The target is tRNA (pseudouridine(54)-N(1))-methyltransferase from Euryarchaeota.

Target sequence: MREFLIIGSKARTEKFSLNDLPGAGRIDILCRCVSSAFFLSHDIRRDVNVYLLLLGPPDPPKVLKIVGKEVKYMPPDERGIAGLIRKALEIKADKNWKKSTPGIYVAKKGLEELLDEVASDVYYLREDGEDIRKLKDNNALFVLGDHEGVPEELEEIVLRKAKKIIGIPTKSLMAEHCITIVHYELDRKQLNS

Starting nanobody sequence: QVQLVESGGGLVQPGGSLRLSCAASGFTLSDYAMTWVRQAPGKGPEWIADIARSGTTYRDDSTKGRFTISRDNAKNTLYLQMTSLKPEDTALYYCTARKRGKIAAPGSVPYRGPGTQVTVSS

Structure prediction before any mutation:
């Protein structure tokens, strides 16, 4: 099981216009992360979950959970994914997971509560982390920020909860490209086992 | 001018101790989260420890109990106290500054200093 948690530091928490995703607190970045996490050229990764932590106005925090085993009709493009996110945000969320479209859930949860619920070991993706090629865990949740990084208060929570800081030791990469590289490095280990 | 400069490295025998310093100039070190990182030849960077602006510290488990991060706000200096040194601790050690979960931009604080070499050999 591979899981990704993307922290959208300004991402809107109520419906937004599909015609201006960058203006919705950079929902475009989150959509690209969802696409990179799930899509192969002719298939969808069913052993993947994605959590989107939305911290923007008007009603932070909210978490979207996207379950690879359950998703149906999710397209790979940014606008199509944004449509599903927006539909989930029309649900009045509470502390329980509420289902939107198949495989997509919404809840009023903060970062610490979310990390306490997950069964996977938590890893923090940061540029100065240990090379991902050394990682041996088969059940991992990777925490990453958006273009602005992880907010300071939330980074303290991540540092307490993470088993290790893991890095991709080249240049500072866009979040969605980090997800692709994580998949590649872990896929190649399965080929060698 | 904004700089981070590490010092205190050198050659030490296994079981020995060193204290590394990271002096900040041109900015107030306590306004940032600070990190010690090491890199051995031919290997990627390895995180060692963070100290948050609050003063709370976080350490990698593999060096826990041997390495301690601290800072002296009056001297604007970050420290790494290293004990029970092993040959596998041989690396270039450097410090970084950040405001969020990413390295600070060059325009406000340098990403990292040039580092200080630690060599553990008998």
């Amino acid at each position: 099981m591979r899981e990704f948690l993307i922290i959208g530091s300004k991402a809107r928490t109520e419906k937004f216009s599909l015609n201006d995703l960058p203006g919705a607190g950079r929902i475009d970045i989150l959509c690209r992360c969802v696409s990179s996490a799930f899509f192969l050229s002719h298939d969808i990764r069913r052993d993947v979950n994605v959590y989107l932590l939305l911290l923007g106005p008007p009603d932070p925090p909210k978490v979207l959970k996207i379950v690879g085993k359950e998703v149906k009709y999710m397209p790979p493009d940014e606008r199509g994914i944004a449509g599903l996110i927006r539909k989930a945000l029309e649900i009045k969320a509470d502390k329980n997971w509420k289902k939107s479209t198949p495989g997509i859930y919404v809840a009023k949860k903060g970062l610490e509560e979310l990390l306490d619920e997950v069964a996977s070991d938590v890893y923090y993706l940061r540029e100065d982390g240990e090379d991902i090629r050394k990682l041996k865990d088969n059940n991992a949740l990777f925490v990453l920020g958006d273009h602005e990084g992880v907010p300071e208060e939330l980074e303290e929570i991540v540092l307490r909860k993470a088993k290790k800081i893991i890095g991709i030791p080249t240049k500072s990469l866009m979040a969605e490209h980090c997800i692709t590289i994580v998949h590649y490095e872990l896929d190649r280990k399965q080929l060698n086992s | 001018q904004v700089q981070l400069v590490e010092s205190g490295g050198g050659l030490v025998q296994p079981g020995g101790s060193l204290r590394l310093s990271c002096a900040a100039s041109g900015f107030t070190l306590s306004d940032y989260a600070m990190t010690w990182v090491r890199q051995a030849p031919g290997k990627g960077p390895e995180w060692i420890a963070d100290i948050a602006r609050s003063g709370t510290t976080y350490r990698d488990d593999s060096t826990k109990g041997r390495f301690t991060i601290s800072r002296d706000n009056a001297k604007n200096t970050l420290y790494l106290q290293m004990t029970s040194l092993k040959p596998e601790d041989t690396a270039l050690y450097y410090c970084t500054a950040r405001k969020r979960g990413k390295i600070a931009a060059p325009g406000s604080v340098p990403y990292r200093g040039p580092g200080t070499q630690v060599t553990v050999s008998s």

All structures and binding effects described here are computed predictions rather than laboratory measurements.

The starting nanobody serves as the working design, and the first edits are T35H/D50I/Y58L. Binder T35 grazes target R126 and D128, while in CDR2, D50 forms a salt bridge with target R126 and Y58 rests against target L159. Introducing these edits is predicted to lower binding. No reliable complex emerges. Losing the bridge and the aromatic ring may both matter, but their effects cannot be separated.

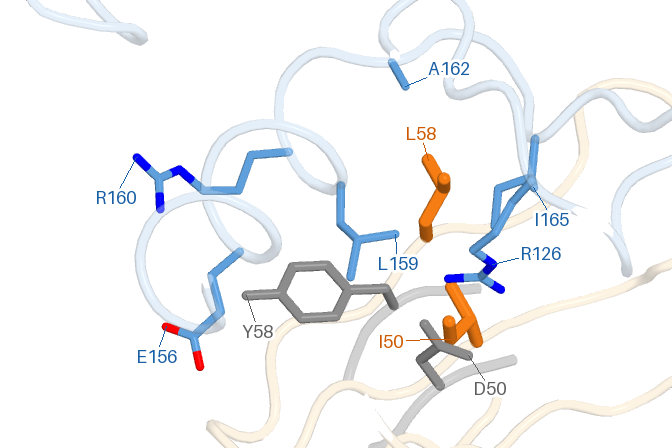
Y58L and D50I near target R126 and L159, with old side chains in gray, new ones in orange and target residues in blue. Each close-up shows one of several predicted models, with close polar atoms joined by dashes; a bond that most other predictions lack is treated as absent in the text.

In S54T/G101Q, binder S54 starts out brushing target E156, and G101 in CDR3 shares a backbone hydrogen bond with target V150. Once the pair is introduced, the nanobody becomes a weaker binder in the prediction. Its placement is uncertain. Glycine permits backbone shapes that other residues resist, and the V150 bond may need one.

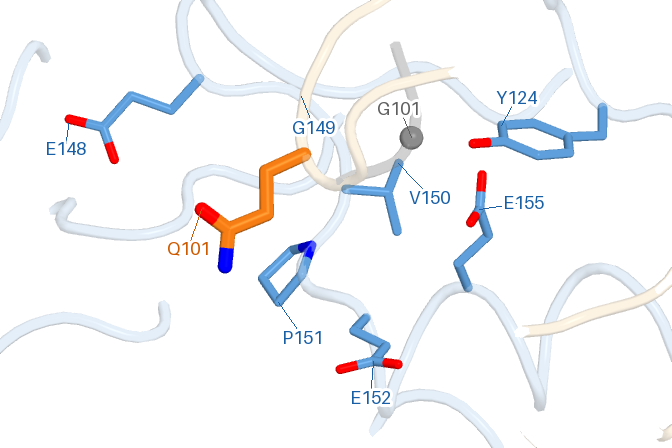
G101Q beside target G149, V150 and P151.

S54K alone changes the serine at the edge of target E156. With this variant, binding is expected to decrease relative to the working design. Lysine beside glutamate looks attractive, but no dependable pose is found, and the contacts leave the loss unexplained.

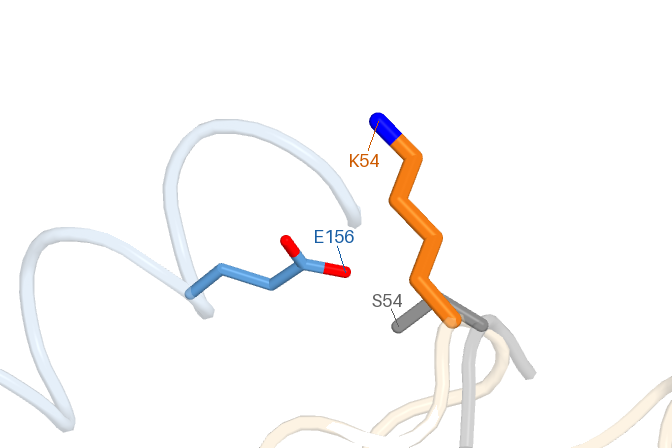
S54K beside target E156.

R53H/R100G/I103E replaces two arginines, salt-bridged to target E152 and E148 respectively, and an isoleucine that skims target E127. Basically, these edits leave predicted binding where it is. Both bridges disappear and binder E103 faces the like charge of E127, but G100 makes a backbone hydrogen bond with target V150. Target D128 gains packing from binder P45 and W47, and takes over binder R98's salt bridge from target E155. Gains seem to offset losses, and the edits are not kept.

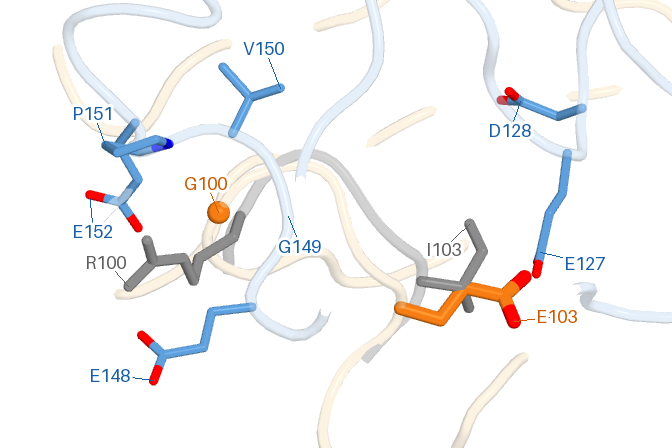
R100G and I103E with target E127, E148 and V150.

R53L/I103S alters the arginine paired with target E152 and the isoleucine near target E127. Introducing the pair is predicted to lower binding. The model cannot place this binder reliably. Leucine cannot form the salt bridge, a plausible cost, although serine may contribute too.

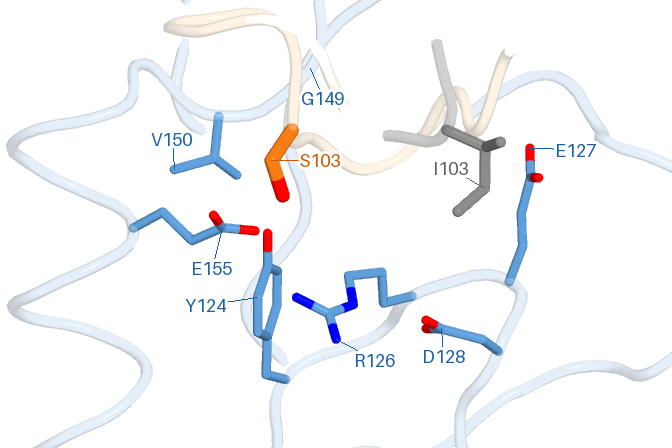
I103S, overlaid on the earlier pose, near target R126 and E127.

T35I/K99L changes two lightly engaged binder residues, T35 by target R126 and D128, and K99 by target E152. Once both edits are introduced, the nanobody is expected to become a weaker binder. No convincing pose results. Hydrophobic side chains may be poor neighbours for these charged groups.

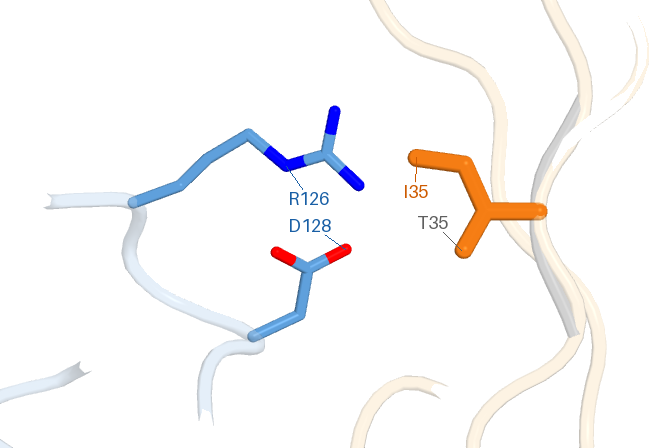
T35I, overlaid on the earlier pose, with target R126 and D128.

I103Y changes only the CDR3 isoleucine that grazes target E127. Binding of this variant is expected to decrease relative to the working design. Its geometry is unresolved, but the larger, rigid ring may not fit where isoleucine does.

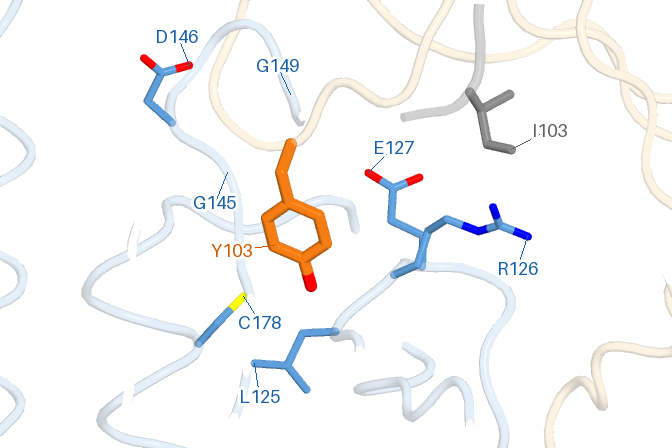
I103Y, overlaid on the earlier pose, among target L125, E127 and C178.

T35Y/S54N enlarges two small residues, which lightly touch target R126 and D128, and target E156, respectively. Basically, the pair pushes predicted binding downward. Without a trustworthy pose, crowding is only a guess at the cause.

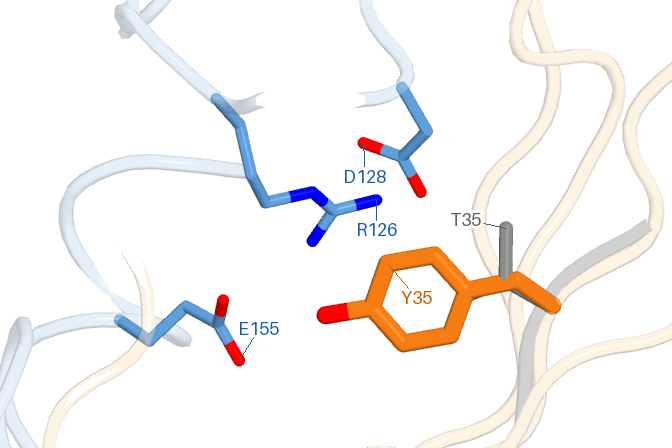
T35Y, overlaid on the earlier pose, near target R126, D128 and E155.

R98A trims a CDR3 arginine that bridges to target E155 but also lies near the positive target R126. Introducing it is predicted to lower binding. No settled complex is obtained. This single edit suggests that the salt bridge is worth more than the nearby repulsion costs.

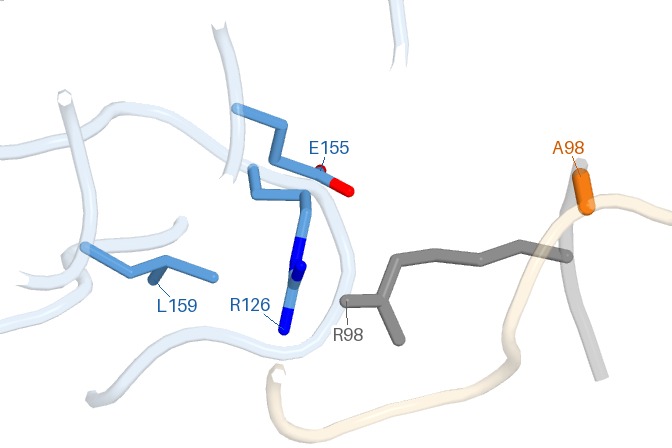
R98A with target R126, E155 and L159.

G101Y/I103N replaces the glycine bonded to the backbone of target V150 and the isoleucine beside target E127. Once these edits are introduced, the modelled nanobody becomes a weaker binder. Its pose is uncertain. The result again fits a need for glycine at 101, though losing the hydrophobic side chain at 103 could also explain it.

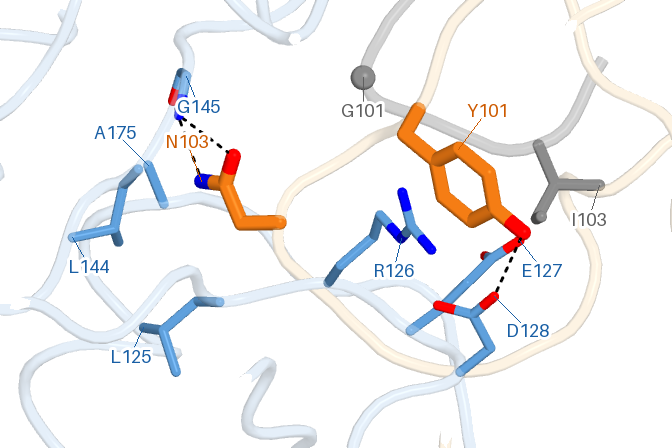
G101Y and I103N near target L125, R126 and E127.

In Y58F/V109Y, the old tyrosine lies against target L159, while the valine has no lasting target contact. With this variant, binding is expected to increase relative to the working design. Binder F58 spans target E156, L159 and R160, Y109 meets target E127, and W47 settles against target D128, although binder K102 loses its hydrogen bond to target H147. Phenylalanine may suit the leucine and the carbon stems of its charged neighbours, while the new tyrosine adds contact surface. Either could be responsible, and both enter the working design.

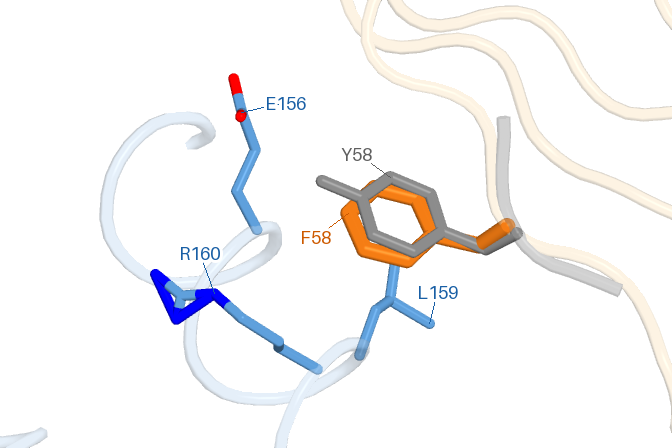
Y58F with target E156, L159 and R160.

F58N/I103F/A105G changes that phenylalanine along with binder I103, which now nestles against target L125, L144 and C178, and binder A105, which brushes target E127 and S172. Basically, the set pushes predicted binding sharply downward. No reliable pose remains, possibly because two hydrophobic contacts are disturbed at once.

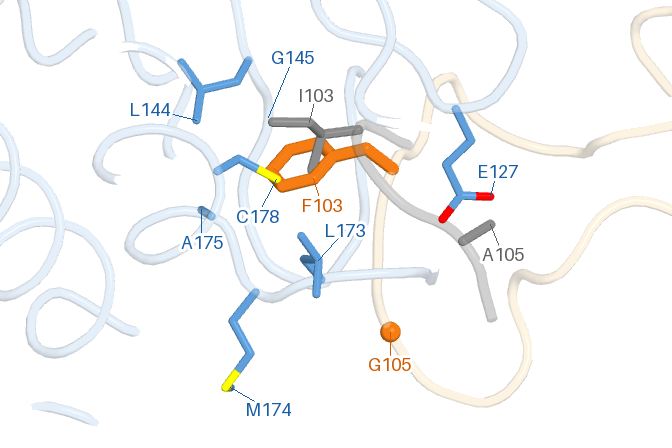
I103F and A105G near target E127, L144 and C178.

P106S replaces a CDR3 proline in marginal contact with target E127 and S172. Introducing it is predicted to leave binding roughly intact. Serine makes no persistent contact, and packing is lost between binder I103 and target L125 and between binder Y109 and target E127. The proline appears to matter little, but the edit is not adopted.

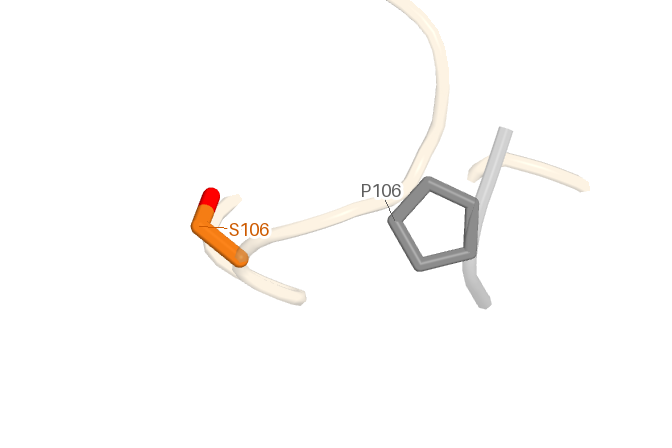
P106S, with the old binder overlaid on the new pose.

A52L extends a CDR2 alanine that sits against target E156. Once it is introduced, the nanobody becomes a tighter binder in the prediction. Leucine reaches target E152 as well as E156, and binder T56 also leans on E156. Binder D50 gives up packing against target L159, and binder S54 loses a hydrogen bond to E156. Covering more of the glutamates' carbon stems probably outweighs these losses. A52L is carried forward.

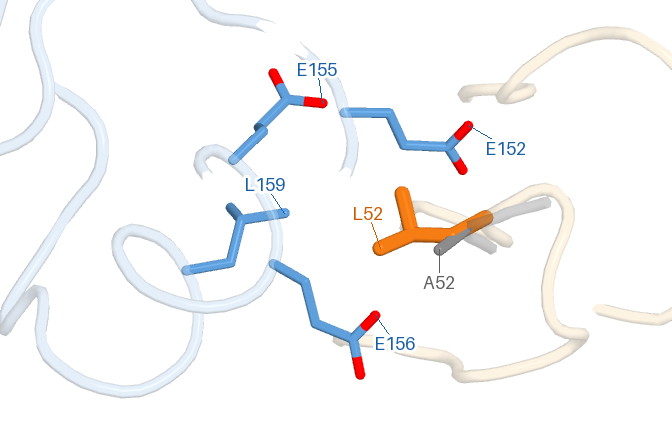
A52L with target E152, E156 and L159.

R53N/R98S/G101E replaces the arginines bridged to target E152 and E155 and the glycine bonded to target V150. Binding of this variant is expected to fall far below that of the working design. No credible complex is found. Removing two positive charges and adding a negative one likely suits this acidic surface poorly.

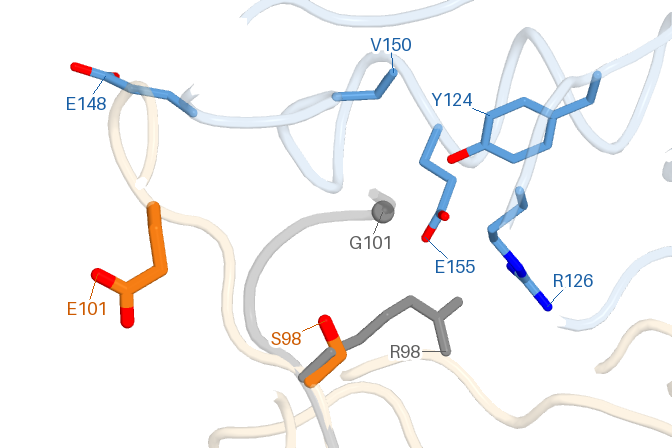
G101E and R98S, overlaid on the earlier pose, near target R126, V150 and E155.

R100G/K102G/A104G removes three CDR3 side chains. Binder R100 bridges to target E148 and lies along G149 and P151. Binder K102 rests on target E148 and G149 and shares a backbone bond with target E127, while binder A104 skims target S172 and L173. Basically, these edits push predicted binding strongly upward. The loop now forms backbone hydrogen bonds from G102 to target Y124, I103 to target L125 and G104 to target E127, and I103 also reaches target I168. The glycines together probably let it lie close along the target strand. All three join the working design.

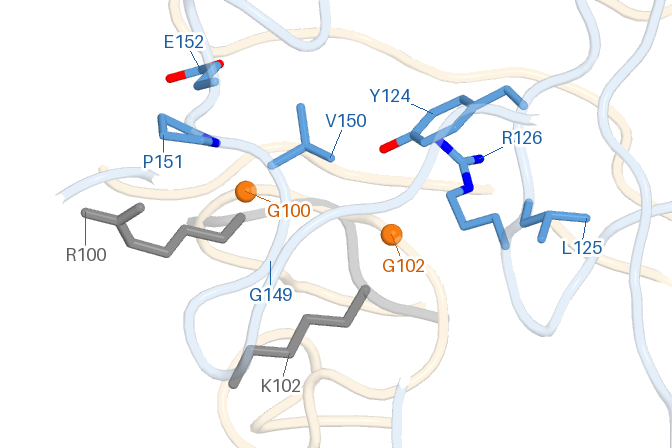
K102G and R100G near target Y124, L125 and V150.

G102W puts a large ring on the residue whose backbone bonds to target Y124. Introducing it is predicted to lower binding. Tryptophan only grazes target R126, and the Y124 bond is gone, suggesting that bulk here holds the backbone away.

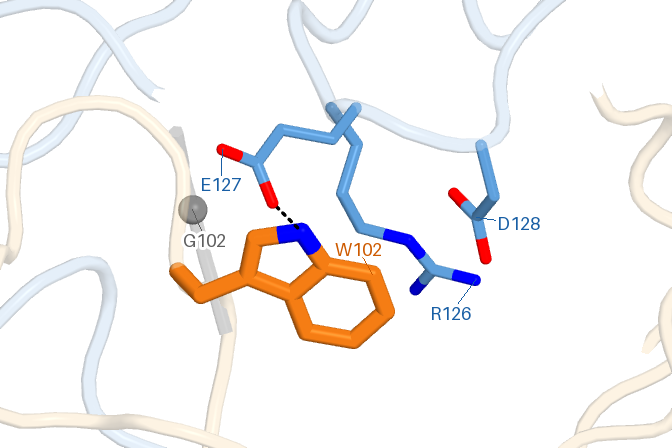
G102W near target R126, E127 and D128, with the old binder overlaid on the new pose.

L52R/G100R changes a leucine now lying against target E156 and L159, and a glycine lightly touching target V150, E152 and E155. Once the pair is introduced, the nanobody is expected to become a much weaker binder. Binder R52 contacts target E152 and E156, bonding to the backbone of the former, but leaves L159. Binder R100 regains the salt bridge with target E148, while binder T56 loses its hydrogen bond to E156. Poorer hydrophobic packing or a less adaptable CDR3 may outweigh the matched charges.

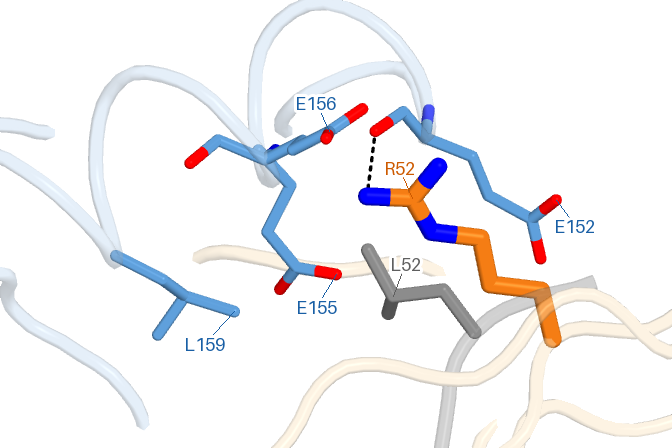
L52R with target E152, E156 and L159.

The best design overall carries A52L/Y58F/R100G/K102G/A104G/V109Y. It is predicted to bind far better than the start, with a confidently modelled interface.

Its sequence: QVQLVESGGGLVQPGGSLRLSCAASGFTLSDYAMTWVRQAPGKGPEWIADILRSGTTFRDDSTKGRFTISRDNAKNTLYLQMTSLKPEDTALYYCTARKGGGIGAPGSYPYRGPGTQVTVSS

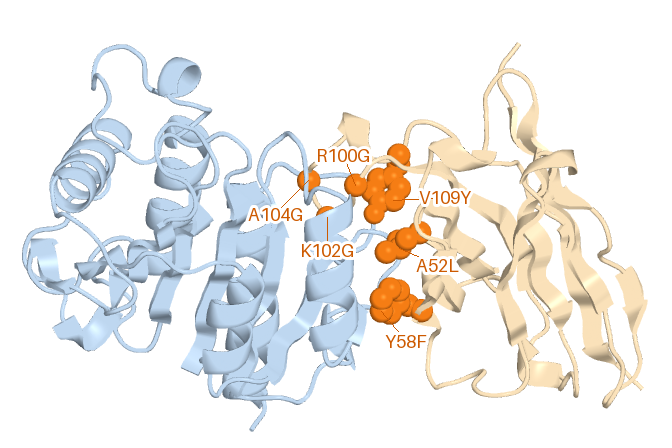
The whole final complex, with the target pale blue, the binder pale orange and side chains that differ from the start as orange spheres.

Against this target, the predictions favor a CDR3 that binds largely through its backbone. Glycines at binder positions 100, 101, 102 and 104 accompany hydrogen bonds from the loop to target Y124, L125, E127 and V150, while isoleucine at 103 packs among target L125, I168 and C178. On the helix bearing target E156 and L159, they favor hydrophobic side chains, leucine at binder position 52 and phenylalanine at 58. Tyrosine at 109, which ends up against target R126, is supported only jointly with F58.

The favored charges have specific partners: binder D50, R53, D60 and R98 pair with target R126, E152, K164 and E155, respectively. Binder framework residues V37, P45 and W47 gather around target D128. The predictions disfavor bulky residues at binder positions 100 to 102, aromatic rings at 103, lysine at 54 and removal of R98. From combined edits only, they also argue against larger residues at 35, arginine at 52 and loss of the ring at 58. Although the site is acidic, they reward close backbone fit and hydrophobic packing over added positive charge.